Reading a nanobody's interface with a NuiA-like nuclease inhibitor, one variant at a time

The target is a sugar-non-specific nuclease inhibitor NuiA-like protein from the bacterium Adhaeribacter, and the sequence used here may be one domain of it. The binder is a nanobody, a single antibody domain that reaches its target mainly through three loops, CDR1, CDR2 and CDR3. In both chains, residues are numbered sequentially along the sequence shown.

The target sequence: MAEVNAPAVDIFMKNLQERCEGLFYLSESEYPLEPIILEVSDTAAVTNADVLKLAGQPEDAPVEVVDLPYFLRNQTADVPDPDEFIQTMVQRFRDLQAFLLAQLQEVKVYRIGRREIQVYALGKLNQSQLAGFKTTSVET

The starting nanobody: EVQLVESGGGLVQAGGSLRLSCAASGSISGIAIMGWYRQAPGKQRVVVASILNRGRTRYSNSVKGRFTISRDNAKNTVYLQMNSLKPEDTAVYYCWLLDVEAQGYWGQGTQVTVSS

Structure prediction before any mutation:
């Protein structure tokens, strides 16, 4: 049984790459958003441990899970009288958020570790793939 | 709670320089954006310069090349070096910041007056 439509996945990932291009997550540092896709046996059964393993993180790394709007709240916030760069950055994050929530199911943001937090924003693309983006948030 | 304290304003002759400082104090979770804004009499408050975390800067066209924004992350302080001041730079200057929790904060403002 075919669980994945490769042309539809390729189109989704190309669109995601274009939306992430040149974006950075603004924390105590600035790290790029990198589009990702992860293979799993069943997206309905994914655990935090599965995400840690796929991310190459220690099994005992601390994990906090938040929703996407909460994670992006400081990227999508209003800035008074923004210049063109800031206005574009905020709008692009708003558009990316809307895209992910519309195209993926059950989007979760996995925040892994402390200080240099490895971030995996992932939703269900189909029964065997999670997709979204990764970045790093520095929080000291 | 977060408090912003501006300093460095005053009266200066055209062509002169001033350096504004804005120190952030209180429970700050991290700073995403800091900026300087100004409000001339009878006008709206507008952005002058902003600095993102790790030092990326932006300037309004009216001050580009004359003003320099910088920050000292260890002190949670932002600076505005204002050179070649003109009478049109006369305004109340406000510090603003956005933290990583999406909370925005304004300072009380400092008066800059540039005499001809």
């Amino acid at each position: 049984m075919a669980e994945v439509n490769a042309p539809a996945v390729d189109i989704f990932m190309k669109n995601l790459q274009e939306r992430c291009e040149g974006l950075f997550y603004l924390s105590e540092s600035e790290y790029p958003l990198e589009p990702i896709i992860l293979e799993v046996s069943d997206t309905a059964a994914v655990t935090n441990a599965d995400v840690l393993k796929l991310a190459g993180q220690p099994e005992d790394a601390p994990v906090e899970v938040v929703d996407l709007p909460y994670f992006l709240r400081n990227q999508t916030a209003d800035v008074p009288d923004p210049d063109e760069f800031i206005q574009t950055m905020v709008q692009r994050f708003r558009d990316l958020q809307a895209f992910l929530l519309a195209q993926l199911q059950e989007v979760k943001v996995y925040r892994i570790g402390r200080r240099e937090i490895q971030v995996y924003a992932l939703g269900k693309l189909n029964q065997s793939q999670l997709a979204g983006f990764k970045t790093t948030s520095v929080e000291t | 709670e977060v408090q912003l304290v501006e300093s460095g304003g005053g009266l200066v002759q055209a062509g002169g320089s001033l350096r504004l400082s804005c120190a952030a104090s209180g429970s700050i979770s991290g700073i995403a954006i800091m900026g300087w804004y100004r409000q001339a009499p009878g006008k709206q408050r507008v952005v002058v310069a902003s600095i993102l975390n790790r030092g990326r800067t932006r300037y309004s066209n009216s001050v580009k090349g004359r003003f320099t924004i910088s920050r000292d992350n260890a002190k949670n302080t932002v600076y505005l070096q204002m050179n070649s001041l003109k009478p049109e730079d006369t305004a109340v200057y406000y510090c603003w910041l956005l933290d990583v929790e999406a909370q925005g904060y304004w300072g009380q403002g400092t008066q800059v007056t540039v005499s001809s």

The site on the target is mixed in character. Leu26 and Glu30 lie in strands, with Ser27, Glu28 and Ser29 in the loop between them. Arg73, Asn74, Phe85 and Ile86 sit in helices, and a loop running from Ala77 through Val79 and Pro80 to Asp81 and Asp83 lies between those helices. A binder here meets greasy patches, acidic side chains and exposed backbone close together. Structures and binding outcomes alike are model predictions, so experiments could tell a different story.

Each variant below is compared with the running best, which at first is the starting nanobody. Try answering each question before reading on.

What happens to binding of the target when the binder carries L52V in CDR2 together with E101I in CDR3? Binding probably deteriorates. In the running best, the binder's Leu52 packs against the target's Leu26, and its Glu101 forms a salt bridge with the target's Arg73. The model gives no dependable placement for the variant, so its new contacts are unknown. Isoleucine has no charge to offer Arg73, which may be part of the cost, but the two mutations can't be separated. The running best is unchanged.

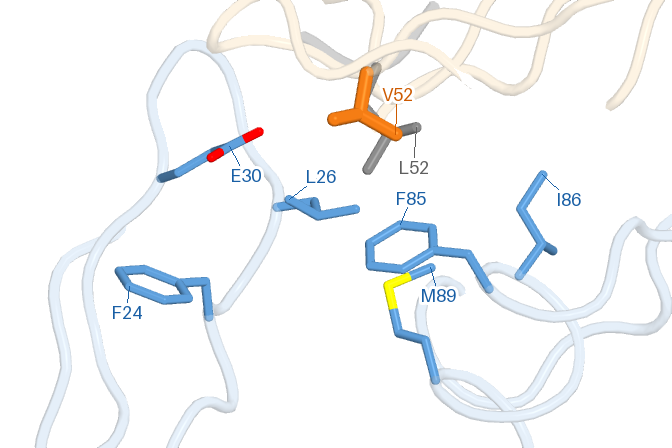
L52V in close-up, with the old side chain gray, the new one orange and the target's residues, including Leu26, Glu30 and Phe85, in blue. Each close-up shows one of several predicted models, with close polar atoms joined by dashes; only those that persist from model to model count as bonds in the text.

Would the N53V variant, changed in CDR2, outcompete the running best for the target? Plausibly not; the two look evenly matched. Asn53 uses its side chain to hydrogen-bond the backbone of the target's Ser27 and Glu28, and it also packs on Glu28. Val53 can't make those hydrogen bonds, but it packs on Glu28, Ser29 and Glu30, while the binder's Ala32 loses its contact with Leu26. Broader packing may roughly repay the lost polar contacts. The running best stays as it was.

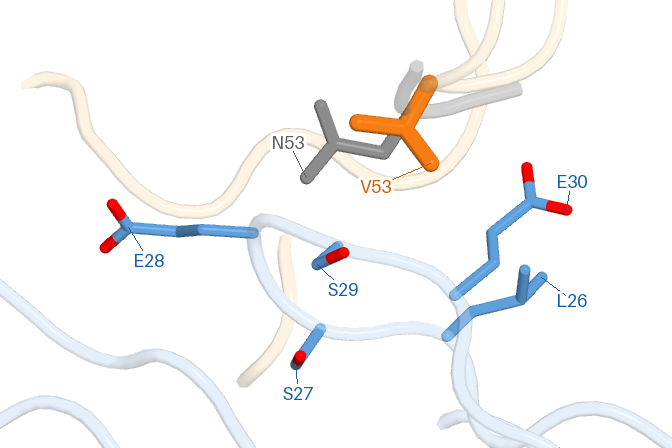
N53V in close-up, beside the target's Leu26, Ser27, Glu28, Ser29 and Glu30.

Is the L52F variant worse at binding than the running best? No, the two are predicted to be comparable. Leu52 touches only Leu26 of the target, whereas the larger, aromatic Phe52 packs on Leu26, Phe85 and Ile86. Against that, Ala32 in CDR1 again loses its packing on Leu26. The extra greasy contact may be offset by that loss, so more contact doesn't bring a better prediction here. The mutation isn't carried forward.

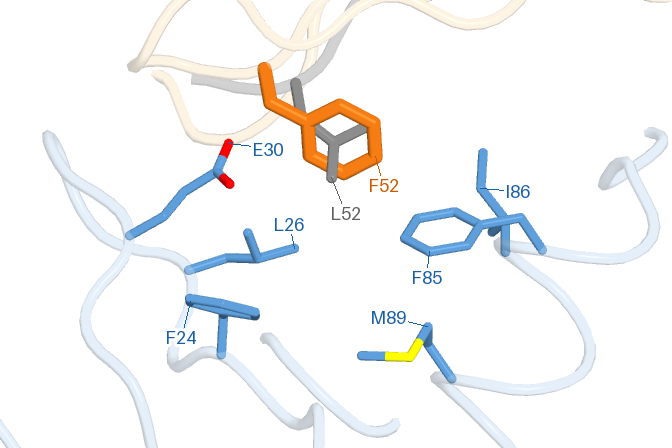
L52F in close-up, beside target residues including Leu26, Phe85 and Ile86.

Characterise the binding outcome of R56K in CDR2 combined with L98I in CDR3. Predicted binding is badly impaired. Arg56 packs on the target's Phe24 and forms a salt bridge with Glu30, while Leu98 packs on Ala77. Both replacements are conservative, since lysine keeps the positive charge and isoleucine keeps the greasy character. No trustworthy pose emerges for the variant, so the contacts don't explain why so mild a pair fares so poorly, or which member matters more. The running best holds.

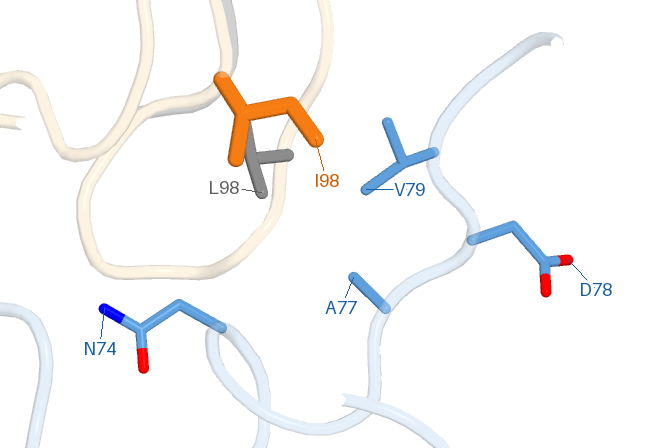
L98I laid onto the earlier design's pose, beside the target's Asn74, Ala77, Asp78 and Val79.

May I ask you to tell me whether the variant with L52K and R58L, both in CDR2, binds the target less or more avidly than the running best? Far less avidly, by prediction. Leu52 packs on Leu26, and Arg58 packs on the target's Asp83 and Phe85. The variant puts a charge where the binder had a greasy side chain and a greasy side chain where it had a charge, which is a plausible mismatch with Leu26 and Asp83. Its pose can't be relied on, so that remains an inference about the pair. The running best is kept.

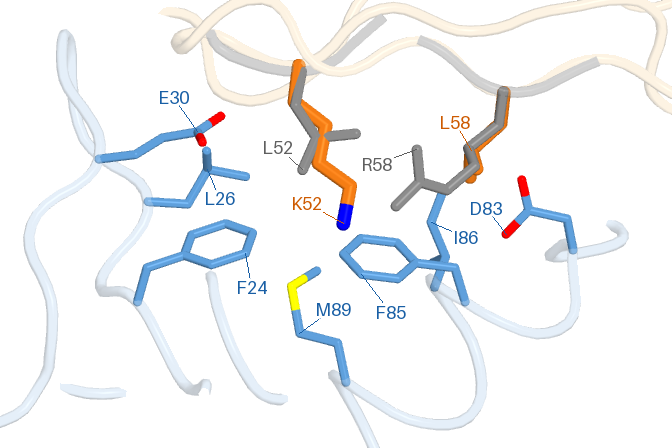
R58L and L52K laid onto the earlier design's pose, beside target residues including Leu26, Asp83 and Phe85.

Statement: I33T in CDR1 with L98Y in CDR3 would impair recognition of the target. True? True, recognition would be strongly impaired, according to the model. Ile33 packs on the target's Leu26 and Leu98 packs on Ala77. Threonine is smaller and more polar than isoleucine, and tyrosine is much bulkier than leucine, so either greasy contact could suffer. With no firm placement of the variant, the blame can't be divided. The running best is still the starting nanobody.

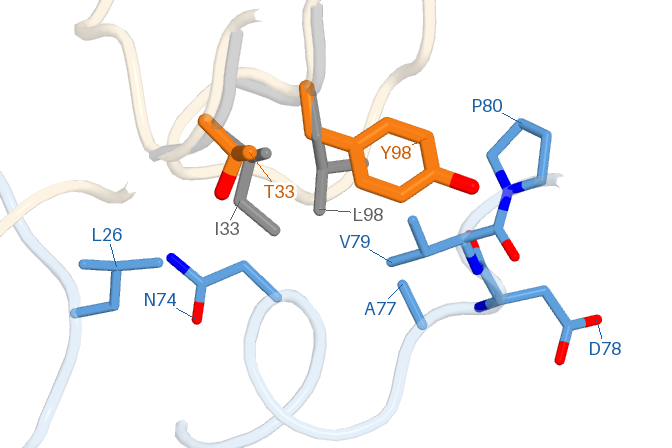
L98Y and I33T laid onto the earlier design's pose, beside target residues including Leu26, Ala77 and Val79.

What happens to binding of the target when the binder carries A32E in CDR1 and L98N in CDR3? Binding probably deteriorates, and by a wide margin. Ala32 packs on Leu26, and Leu98 on Ala77. Glutamate brings a negative charge towards greasy Leu26, and asparagine puts a polar group beside Ala77, so both changes plausibly suit their surroundings poorly. The modelled complex is too uncertain to show what replaces the old contacts, and the two effects stay entangled. Neither mutation is kept.

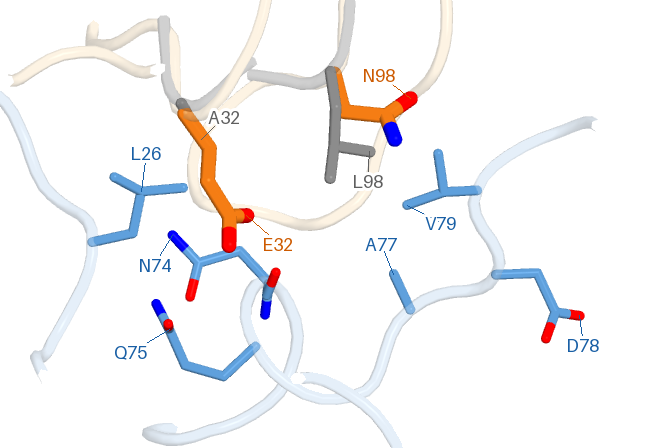
A32E and L98N laid onto the earlier design's pose, beside target residues including Leu26, Asn74 and Ala77.

Would the variant with R54Y in CDR2 and D99E in CDR3 outcompete the running best for the target? No, plausibly it would lose heavily. Arg54 packs on the target's Ser29 and Glu30, while Asp99 comes only marginally near Asn74. Tyrosine removes a positive charge next to acidic Glu30, which may hurt, whereas D99E keeps its charge and alters a residue with little contact to lose. Still, the pair was tried together and its pose is unreliable. The running best stands.

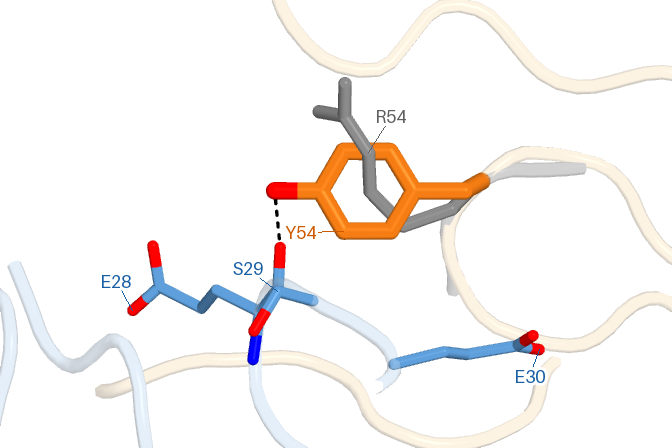
R54Y in close-up, beside the target's Glu28, Ser29 and Glu30.

Is the variant with T57A in CDR2 and D99T in CDR3 worse at binding than the running best? No, it is predicted to be better. Little at the interface accounts for this. Neither Thr57 nor Ala57 has a steady contact with the target, and residue 99 stays at the margin of Asn74 as aspartate or threonine. The one gain is nearby, where the binder's Glu101 now packs on Arg73. The contacts don't really explain the improvement, nor which mutation brings it. Both are carried forward in a new running best.

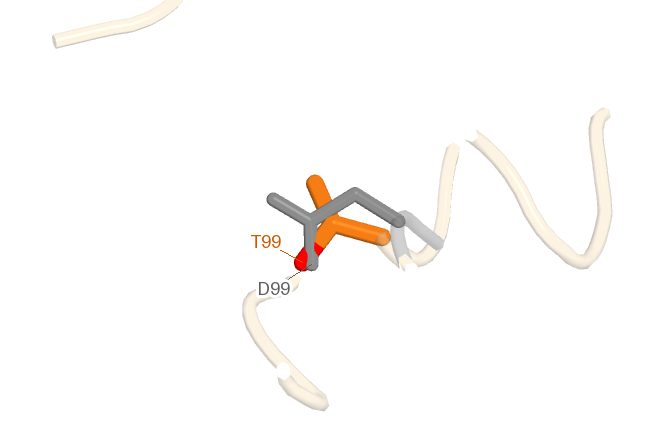
D99T in close-up, with no target residue near enough to be drawn.

Characterise the binding outcome of S50Y, in CDR2. Improved binding, the model suggests. Ser50 sits at the edge of the target's Asp83 and Ile86 without much contact. Tyr50 hydrogen-bonds to Asp83 and packs on both residues. Nearby, Leu52 gains packing on Glu30, while Arg54 gives up its packing on Ser29. Tyrosine combines a polar hydroxyl with a broad aromatic face, which plausibly suits an acidic residue beside a greasy one. As the only change made, S50Y takes the credit, and it joins the running best.

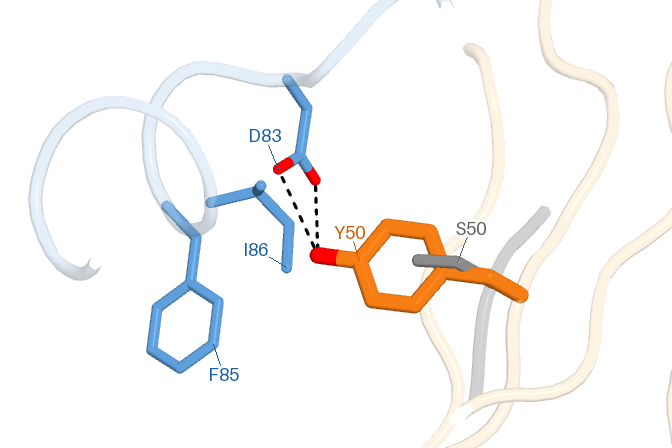
S50Y in close-up, beside the target's Asp83, Phe85 and Ile86.

May I ask you to tell me whether the variant with Y50S and L52F, both in CDR2, binds the target less or more avidly than the running best? Less avidly, by prediction. Residue 50 returns to serine, losing the hydrogen bond to Asp83 and nearly all its packing. Phe52 packs on Glu30, Phe85 and Ile86, Arg54 gains a backbone hydrogen bond to Glu30, and Arg58 packs on Asp83. These gains evidently don't compensate. Losing tyrosine is the likelier cause, since L52F alone looked neutral in the starting nanobody, though the background has changed since then. The running best keeps Tyr50 and Leu52.

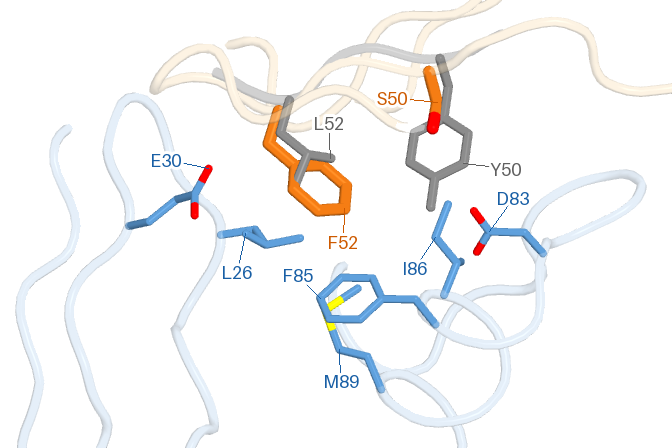
L52F and Y50S in close-up, beside target residues including Glu30, Asp83, Phe85 and Ile86.

Statement: R56S, in CDR2, would impair recognition of the target. True? Not true; recognition is expected to stay steady. Arg56 forms a salt bridge with the target's Glu30, and Ser56 has no lasting contact at all. One might expect a penalty for that, yet none is predicted. A possible reason is that pairing these charges gains little over leaving both in water. The running best retains Arg56.

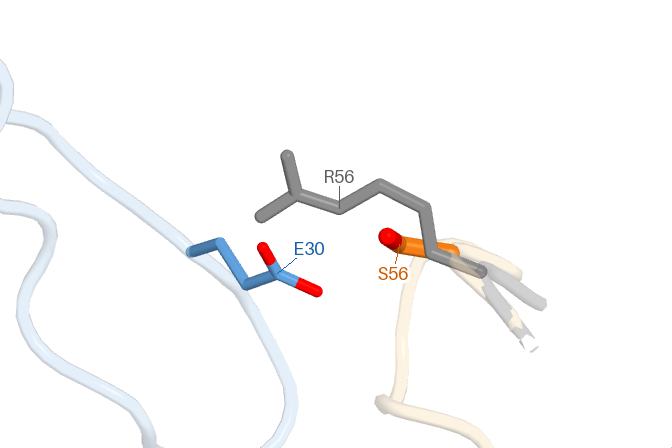
R56S in close-up, beside the target's Glu30.

What happens to binding of the target when the binder carries E101W in CDR3? Binding probably deteriorates. Glu101 has only slight contact with Arg73 in the running best, while Trp101 packs on Asn74. Other contacts appear too: Val47 packs on Asp83, Tyr50 on Phe85, and Asn53 makes a backbone hydrogen bond to Glu30. But Tyr37 loses both its packing on Pro80 and its side-chain hydrogen bond to that residue's backbone, and Val47 loses its backbone hydrogen bond to Asp81. Tryptophan's bulk may shift the binder away from the Pro80 loop. The mutation is dropped.

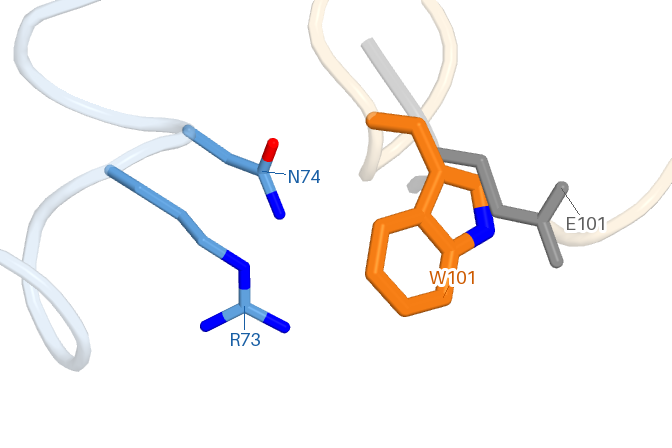
E101W in close-up, with the old binder laid onto the new pose, beside the target's Arg73 and Asn74.

Would the variant with A32I in CDR1 and N53V in CDR2 outcompete the running best for the target? Yes, plausibly it would, and by a large margin. Ala32 packs only on Leu26, whereas Ile32 packs on Leu26, Ser27 and Asn74. Val53 trades the side-chain hydrogen bond to Ser27's backbone for packing on Glu28, Ser29 and Glu30, and Arg54 gains a backbone hydrogen bond to Glu30. A larger greasy side chain at 32 may well matter most, because N53V alone looked neutral in the starting nanobody, but the two could also be helping each other. Both enter the running best.

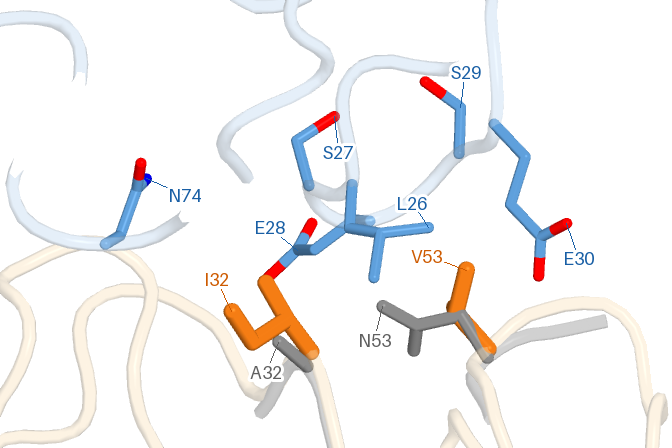
N53V and A32I in close-up, beside target residues including Leu26, Ser27, Glu30 and Asn74.

Is the variant with R54L in CDR2 and L98Y in CDR3 worse at binding than the running best? Yes, much worse, by prediction. Leu54 still packs on Glu30 but lacks the backbone hydrogen bond Arg54 made there. Tyr98 packs on Asn74 and hydrogen-bonds to its backbone, giving up Leu98's packing on Ala77, and Leu52 loses Leu26. Tyrosine's new polar contact doesn't rescue the pair, perhaps because its size disturbs the greasy packing around it. The separate costs remain unknown, and the running best is unchanged.

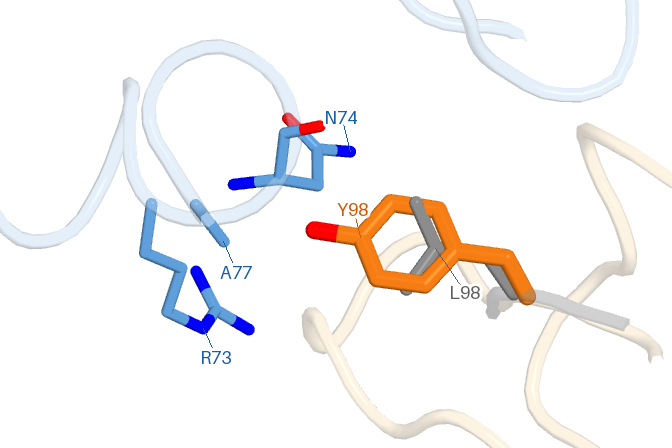
L98Y in close-up, beside the target's Arg73, Asn74 and Ala77.

Characterise the binding outcome of I31V in CDR1 with E101D in CDR3. Unchanged binding, as far as the model can tell. Ile31 is only loosely in touch with Ser27 and Glu28, and Val31 keeps a faint contact with Ser27. Asp101 forms a salt bridge with Arg73, where Glu101 had little more than proximity, but Arg54 loses its backbone hydrogen bond to Glu30. Those two changes may cancel. Neither mutation is adopted.

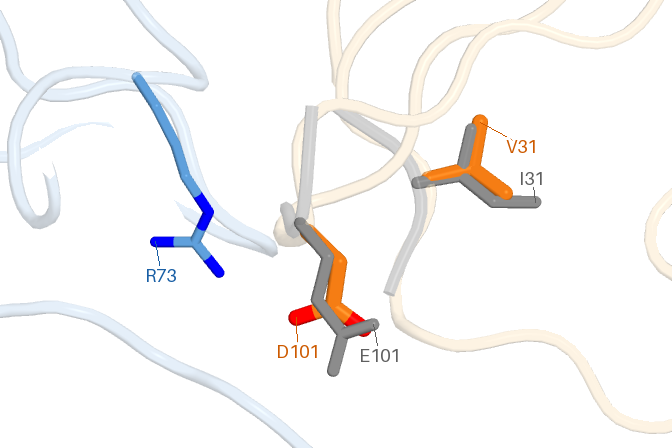
E101D and I31V in close-up, beside the target's Arg73.

May I ask you to tell me whether the I32P variant, changed in CDR1, binds the target less or more avidly than the running best? Less avidly, the prediction says. Ile32 packs on Leu26, Ser27 and Asn74, but Pro32 reaches only Leu26. Leu52 also loses Leu26 and Leu98 loses Ala77, while Glu101 gains a backbone hydrogen bond to Arg73. Proline is smaller and more rigid than isoleucine, which may explain the thinner packing. With a single mutation, the loss belongs to residue 32, and isoleucine stays.

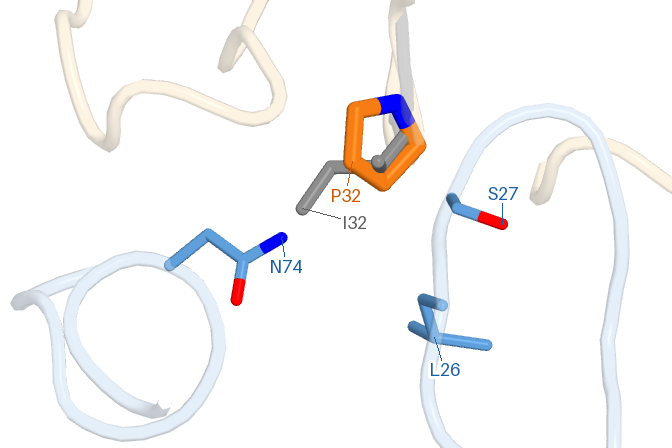
I32P in close-up, beside the target's Leu26, Ser27 and Asn74.

Statement: I31S with I32L, both in CDR1, would impair recognition of the target. True? True, recognition would probably be impaired. Leu32 packs on the same three residues as Ile32, namely Leu26, Ser27 and Asn74, while Ser31 loses the slight contact Ile31 had. The clearer losses are in CDR2, where Leu52 leaves Leu26, Val53 leaves Glu30, and Arg54 loses its backbone hydrogen bond to Glu30. Swapping greasy Ile31 for polar serine may contribute, but the pair can't be untangled. The running best is kept.

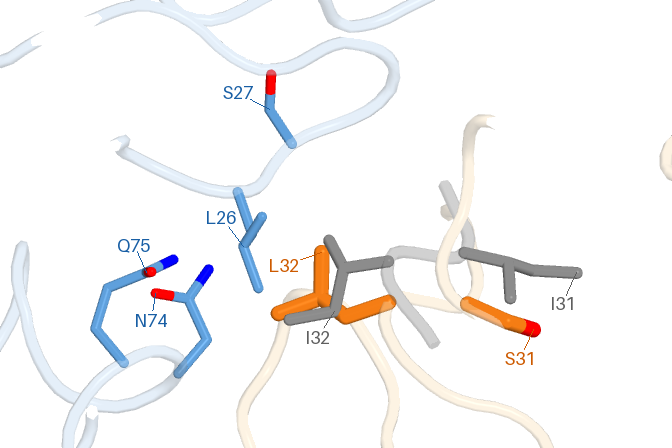
I32L and I31S in close-up, beside the target's Leu26, Ser27, Asn74 and Gln75.

The overall best is therefore the nanobody carrying A32I, S50Y, N53V, T57A and D99T, which is predicted to bind far better than the starting one.

The final nanobody: EVQLVESGGGLVQAGGSLRLSCAASGSISGIIIMGWYRQAPGKQRVVVAYILVRGRARYSNSVKGRFTISRDNAKNTVYLQMNSLKPEDTAVYYCWLLTVEAQGYWGQGTQVTVSS

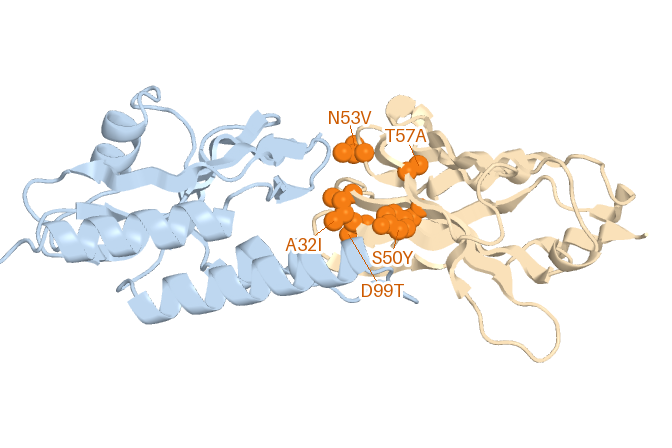
The whole final complex, with the target pale blue, the binder pale orange, and the side chains that differ from the start shown as orange spheres.

What does this target want from a binder? The predictions favor a greasy, fairly large side chain at position 32, against Leu26, Ser27 and Asn74. Isoleucine does best there, proline is worse, and glutamate fails in company with another mutation. At 50 they favor tyrosine, which can both hydrogen-bond to Asp83 and pack on Ile86. Position 52 suits leucine beside Leu26. Phenylalanine is tolerated, while valine and lysine appear only in losing pairs. Position 53 accepts asparagine or valine.

Leu98, against Ala77, is best left alone: isoleucine, asparagine and tyrosine all fall far behind, though always alongside a second mutation. Arg54, beside Glu30, looks similar, with the same caveat. Arg56 matters less than its salt bridge suggests, since serine does as well. At 101 a small acidic residue near Arg73 is a safe choice, and tryptophan is not.

Tyr37, Val47, Trp96 and Trp106 hold the loop around Pro80 and Asp81 in the final model, while Val100 and Ala102 sit against Asn74 and its neighbours. None of these six was varied, so their importance is inferred from contacts alone. The broad advice is to fill the greasy pocket around Leu26, meet Asp83 with a side chain that can hydrogen-bond, and avoid placing charge against Leu26 or bulk near Arg73 and Ala77. A new contact is worth little if it costs the ones already holding the loops in place.